# Substitutions in a minibinder against a Nitrospinota carrier domain-containing protein

The target is a carrier domain-containing protein from Nitrospinota, possibly just one domain of it.

Target sequence: MDIKNFLSRVEELLERDPGSLHAADRLDEIEEWDSLAVVGFLGMVDKHYHVTLDPEKVVNCQTVQNLSELVNTDPT

Starting binder: MKKIKKKLKELTKKFLKLMKELLKEGSLEGAITLRGAAIDVKEEFEEILEKVEDEEEKKKIKKYISHWEDLIEALENKIEEKENQ

Folding the sequences together gives this model.
């Protein structure tokens, strides 16, 4: 899985400008990241990465990198 | 949009708590229950959309509804997996 592709999908989900998110960014500093975003993230990940994530693990993530690590539980 | 978004977040947080509980079971019945609950929340978002007149607010709510549709599809796929076991 390409981290640049993952960031692009999250940027699209949050309606942020391309290139505005970085792996080290803290989720609690991203205003757009809330419970509504979590629902979108769960659906996006299932659709594009075929992984069903535990919503508790998603909400407990601290950085964008942590989100990508959850998705990489089944790398190809 | 502030008051509307607060209500949408509250509905969403309630659903996410239910999803956490039922995913631990991993059962077919749990997945069916989650699908029904997700549809109920989507319908509440649709009812709120009908009351909103501002076009920017409508656009945001329609996008949230599309996210619920994606999650519902994911749950339908999960149900099909369990029915084939």

All structures and effects described here come from computational prediction rather than measurement.

## D to S at position 70

Binder D70, in helix 3, grazes target G43 and K47. The variant with S here is a much poorer predicted binder. S70 only brushes G43, and binder M19 loses target L42. Removing a negative charge near K47 may matter, though such faint contacts hardly explain the size of the effect.

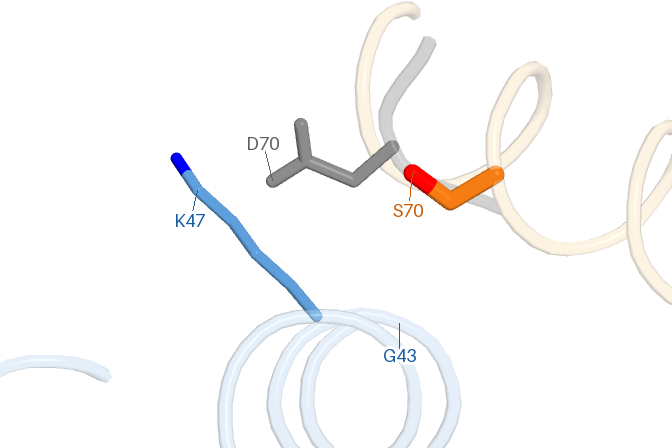
D to S at position 70 near target G43 and K47, with the old side chain gray, the new one orange and target residues blue. Only one of the repeated predictions is pictured each time, with dashes for its possible hydrogen bonds; the text follows the consensus of the predictions, so the two can differ.

## N to H at position 77

Binder N77, further along helix 3, makes only glancing contact with target D46. Changing it to H is predicted to be helpful, and this variant becomes the template, the design on which further substitutions are made. H77 forms a hydrogen bond with D46. A donor that reaches the carboxylate probably outweighs the lost packing of binder L8 on target L36 and binder L16 on target V39.

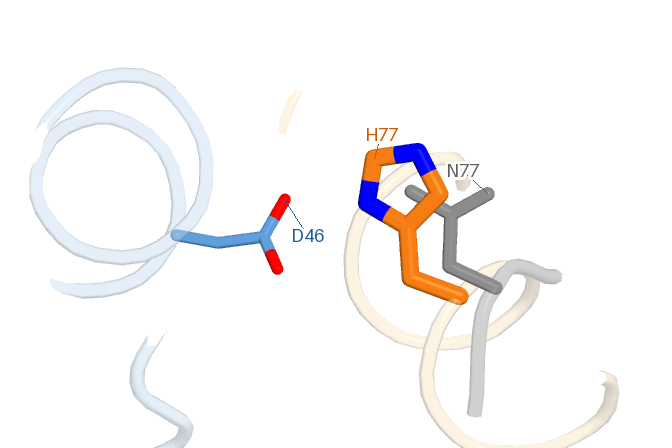
N to H at position 77, with target D46.

## L to Q at position 8, Y to F at 64, A to S at 74

In the template, binder L8 skims target L36, binder Y64 rests on it, and binder A74 lies against target D46. Together the substitutions are computed to be strongly unfavorable. Q8 and F64 both pack on L36, and S74 hydrogen-bonds to D46, but binder K5 and K9 in helix 1 lose contact with target D34. Loosening there may be responsible, though no single substitution can be blamed.

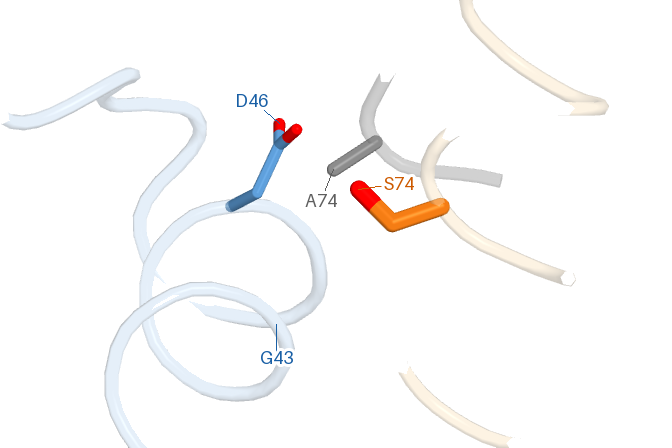
A to S at position 74, with target G43 and D46.

## L to Y at position 16

Binder L16, in helix 1, sits against target V38 and P55. Y in its place is predicted to be very harmful. The ring keeps those contacts, adds target V39, and hydrogen-bonds to the backbone of target S35 and V39. However, binder K9 loses its salt bridge to target D34, and binder K5 leaves target L36. The larger side chain may pry the start of the helix away.

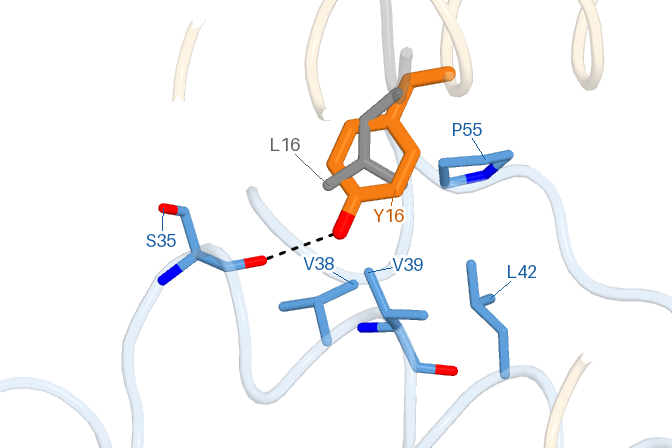
L to Y at position 16, among target S35, V38, V39, L42 and P55.

## M to A at position 19, H to Y at 67, W to A at 68

Binder M19 covers target L42 and P55, binder H67 meets target L13 and G40, and binder W68 rests on target V39. This variant is a far poorer predicted binder. It has no reliable placement on the target, so its contacts cannot be read. Stripping away two large nonpolar side chains is a plausible cause, although Y67 may contribute.

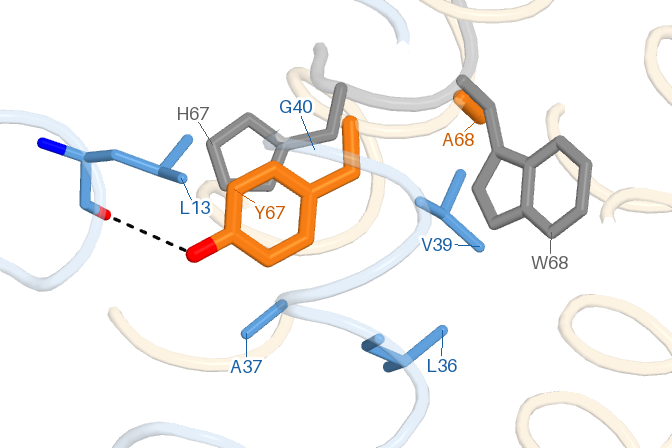
H to Y at position 67 and W to A at 68, near target L13, L36, V39 and G40.

## Y to V at position 64

The ring of binder Y64 lies on target L36. Replacing it with V is computed to be highly unfavorable. V64 still reaches L36, but binder K5 loses both L36 and its salt bridge to target D34. A short, branched side chain probably fills this space less well, and V is also less suited to a helix.

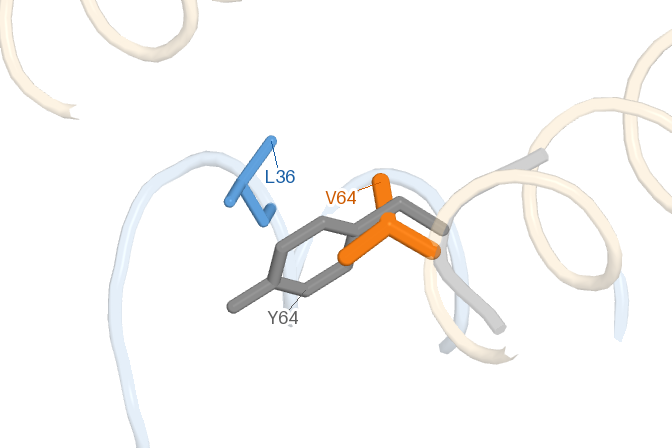
Y to V at position 64, with target L36.

## K to L at position 5, K to R at 13, A to L at 74

Binder K5 pairs with target D34 and packs on L36, while binder K13 touches target S35 and binder A74 touches target D46. The combination is predicted to be harmful. L5 cannot make the salt bridge and only grazes L36, and R13 has little contact with S35. L74 spreads across target L42, D46 and T52, so losses in helix 1 may be masking useful packing in helix 3.

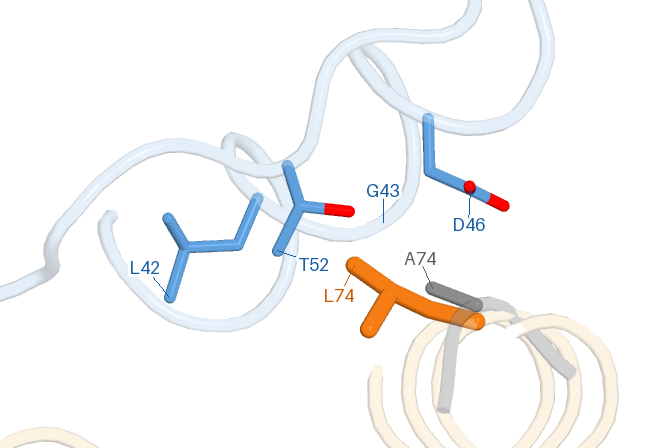
A to L at position 74, with target L42, G43, D46 and T52.

## K to G at position 13

Binder K13 leans on target S35. Removing its side chain is predicted to be harmless but brings no clear gain, so the template stays. G13 makes no lasting contact, while binder H77 gains packing on target D46. The contact between K13 and S35 appears to contribute little.

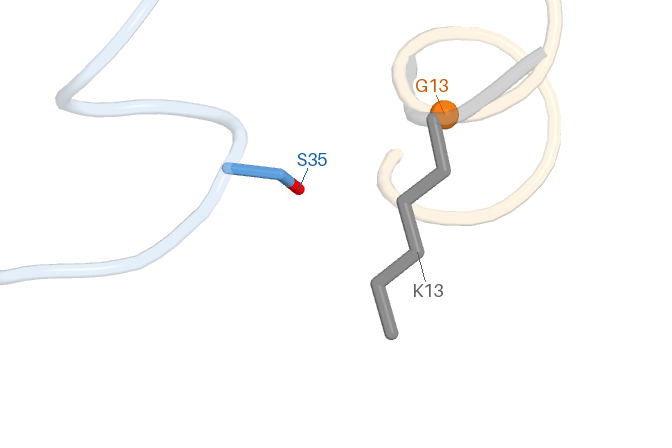
K to G at position 13, with target S35.

## L to M at position 23, D to E at 70, L to M at 71

Binder L23 skims the target from T52 to P55. In this template, binder D70 packs on target G43 and forms a salt bridge with K47, and binder L71 touches target V39. These conservative substitutions give a much poorer predicted binder. M23 packs on T52 and M71 adds target L42, but E70 loses the salt bridge and binder H77 loses its hydrogen bond to target D46. Those polar losses may be the cost: keeping a charge does not guarantee keeping its partner.

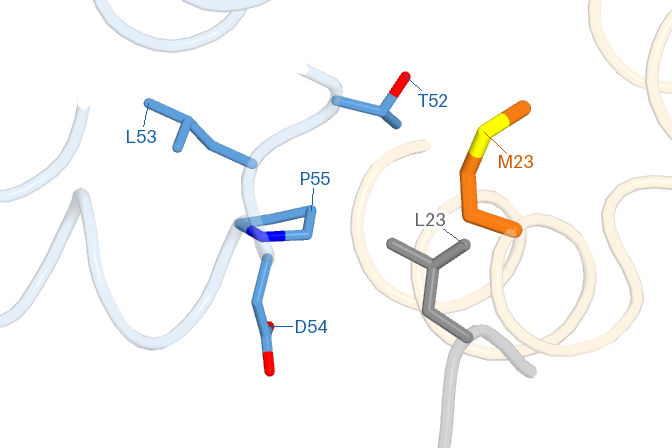
L to M at position 23, beside target T52, L53, D54 and P55.

## H to G at position 67, W to V at 68

Binder H67 contacts target L13 and G40, and its neighbor W68 covers target V39. Shrinking both is predicted to be severely harmful. The binder no longer settles into a dependable position. The earlier variant with this problem also lacks W68, which suggests that the ring is an anchor, but both variants change position 67 too.

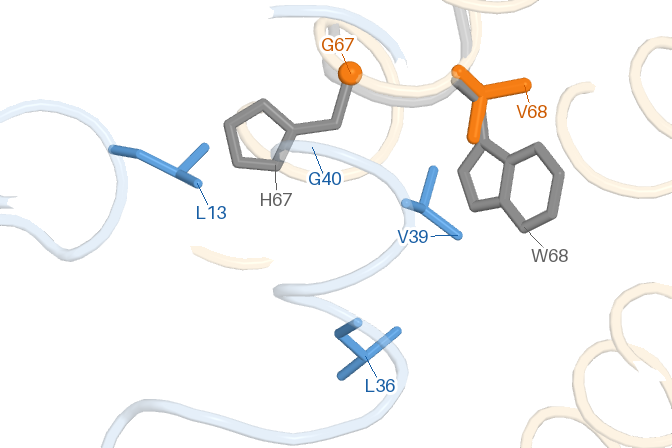
H to G at position 67 and W to V at 68, laid onto the template's pose near target L13, L36, V39 and G40.

## K to D at position 13, A to M at 74

Binder K13 lies against target S35, and binder A74 against target D46. This pair makes a better predicted binder and is carried forward as the template. D13 hydrogen-bonds to S35, M74 extends over target L42, D46 and T52, and binder L71 gains L42. A carboxylate suits the S35 hydroxyl, and a long, flexible side chain can cover surface that A cannot reach. Either or both could explain the gain.

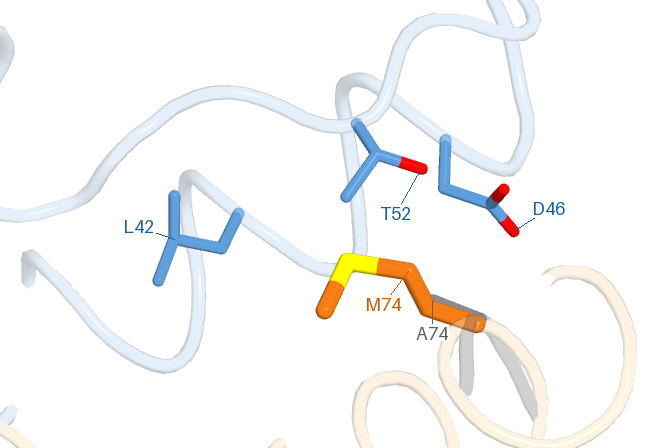
A to M at position 74, with target L42, D46 and T52.

## S to R at position 66, H to G at 67, D to S at 70

Binder S66 has no persistent target contact, binder H67 packs on target L13 and G40, and binder D70 on target G43. The three substitutions are computed to be favorable, and the variant becomes the template.

The binder shifts on the target. R66 lies along target G43 and K47, G67 lightly touches target V39, L42 and G43, and S70 packs on L42 and hydrogen-bonds to target D46. Binder M19 gains target V59, while binder K5 gives up its salt bridge to target D34. Smaller residues at 67 and 70 may let helix 3 settle into a new fit. S70 alone and G67 with V68 are both predicted to be very harmful in earlier templates, so their effects seem to depend on the surrounding residues.

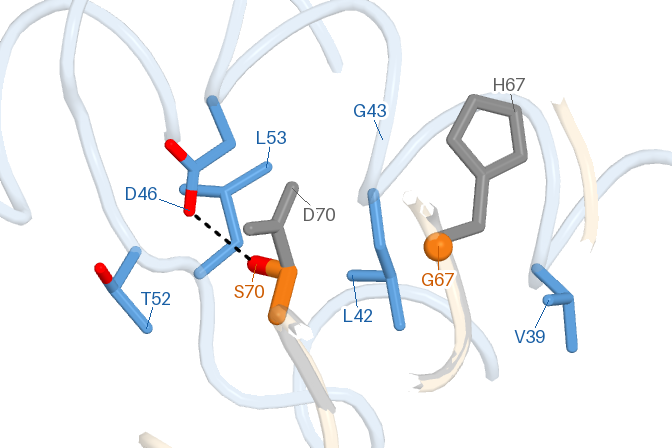
D to S at position 70 and H to G at 67, with the old binder laid onto the new pose near target V39, L42, G43 and D46.

## F to L at position 15, K to R at 63

Binder F15 makes no steady contact with the target, and binder K63 just reaches target E12. The resulting variant is a far poorer predicted binder. The pose moves again: R63 packs on target L14 and E15, while binder K5 and L8 lose target L36 and binder K9 loses target D34. L15 also stays clear of the target, so any effect it has is probably indirect, perhaps through the binder's own packing.

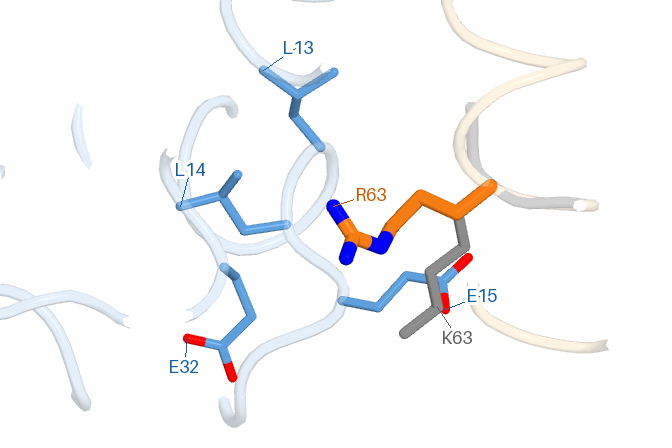
K to R at position 63, with the old binder laid onto the new pose near target L13, L14, E15 and E32.

## M to A at position 19, L to M at 23

Binder M19 now rests on target P55 and V59, and binder L23 on target E56. Changing both is computed to be unfavorable. A19 no longer reaches the target, M23 only brushes target D54 and E56, and binder M74 loses target L53. Uncovering the nonpolar surface of P55 and V59 is a likely cost, though the substitutions are not separated.

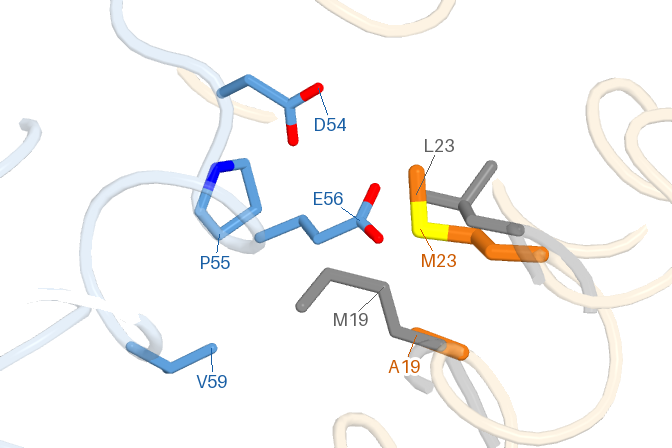
M to A at position 19 and L to M at 23, with target D54, P55, E56 and V59.

## K to I at position 20, K to R at 63

Binder K20 packs on target V59, and binder K63 sits at the fringe of target E12. The variant is a poorer predicted binder. I20 loses V59, and although R63 finds target L13 and G40, binder S70 loses target L42 and its hydrogen bond to D46. The new contacts of R63 may come at the expense of the fit further along helix 3.

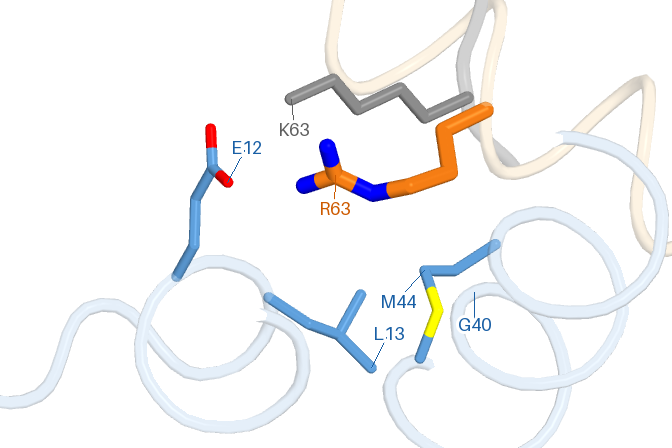
K to R at position 63, with target E12, L13, G40 and M44.

## K to I at position 20, L to F at 71

Binder K20 touches target V59, while binder L71 nestles against target L42 and P55. This pairing is predicted to be very harmful. I20 again has no stable contact, and F71 meets the same residues as L71. The ring may be too bulky, but this variant alone cannot distinguish the two effects.

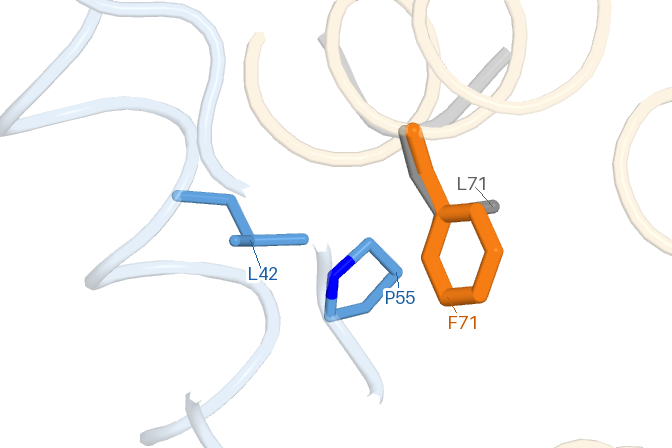
L to F at position 71 in the variant with I20, beside target L42 and P55.

## L to F at position 71

Here only binder L71, which packs on target L42 and P55, is changed. F is computed to be strongly unfavorable by itself, so it could account for the previous outcome without I20. Its target partners are unchanged and offer no explanation. A rigid, flat ring may simply fit this nonpolar spot less well than L.

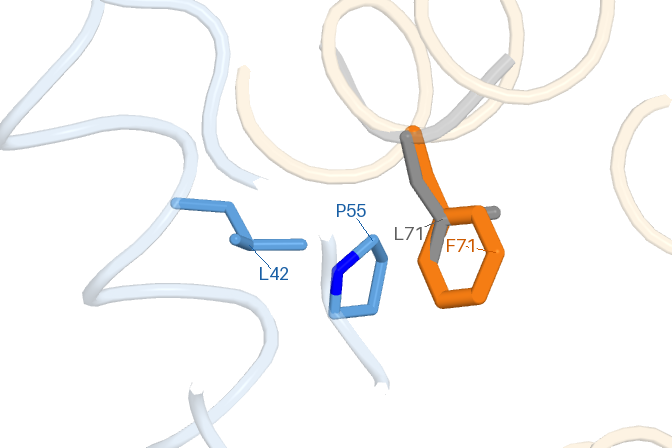
L to F at position 71 alone, beside target L42 and P55.

## K to E at position 5, Y to F at 64, W to Q at 68

Binder K5 touches target L36, binder Y64 spans target L36 and G40, and binder W68 covers target V39. These substitutions yield a much poorer predicted binder. It adopts a different pose, in which E5 and Q68 lack steady contacts and F64 keeps only L36. Losing W68 again looks costly, though E5 could also be repelled by target D34.

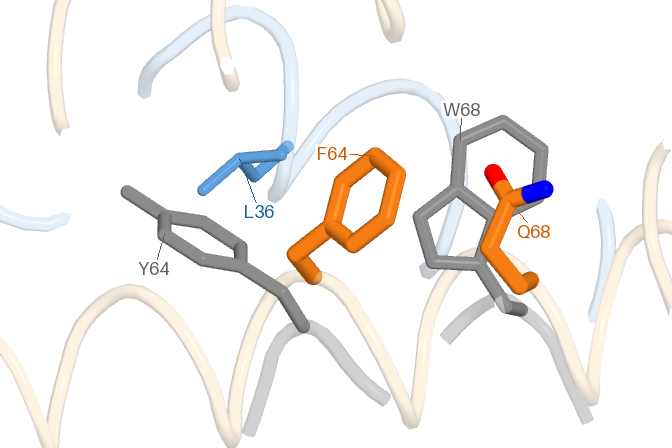
Y to F at position 64 and W to Q at 68, with the old binder laid onto the new pose near target L36.

## The best design

The best design carries K to D at position 13, S to R at 66, H to G at 67, D to S at 70, A to M at 74 and N to H at 77. It is a far better predicted binder than the starting design, and its interface is modelled with confidence.

Final binder: MKKIKKKLKELTDKFLKLMKELLKEGSLEGAITLRGAAIDVKEEFEEILEKVEDEEEKKKIKKYIRGWESLIEMLEHKIEEKENQ

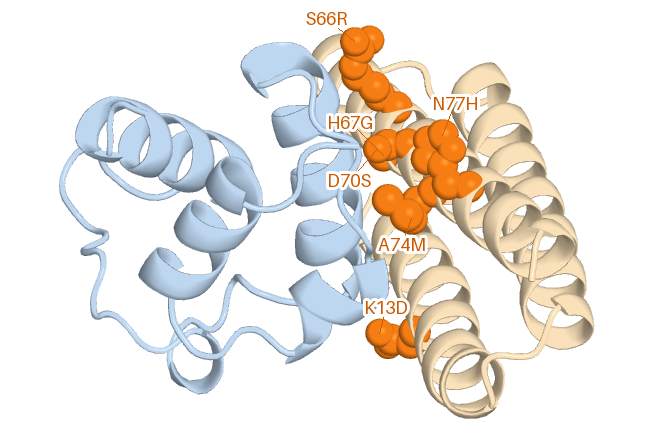
The final complex, with the target pale blue, the binder pale orange and side chains that differ from the start as orange spheres.

## What this target wants from a binder

The predictions favor broad coverage of the target's exposed nonpolar residues. Target L36 is surrounded by binder K5, L8, K9, T12, F45 and Y64, and target V39 is covered by binder W68. Binder L71 meets target L42 and P55, binder M19 bridges target P55 and V59, and binder M74 lies along the target from T52 to P55. Large aromatics seem to suit positions 64 and 68, and aliphatic or flexible nonpolar side chains suit 16, 19, 71 and 74.

Around this patch, the predictions favor well-placed polar partners: binder D13 for target S35, binder S70 for target D46, and binder K60 and K78 for target E15 and D54. Small residues at binder positions 67 and 70 are favored as a set with R66. Binder H77 helps when introduced, although its hydrogen bond is absent from the final model.

The clearest substitutions to avoid, each predicted to be very harmful alone in its template, are Y at 16, V at 64, F at 71, and S at 70 without its accompanying changes. Every variant that replaces binder W68 also fares badly, though always alongside other substitutions. A new contact is most promising when the rest of the binder stays well seated, especially helix 1 against target D34 and L36.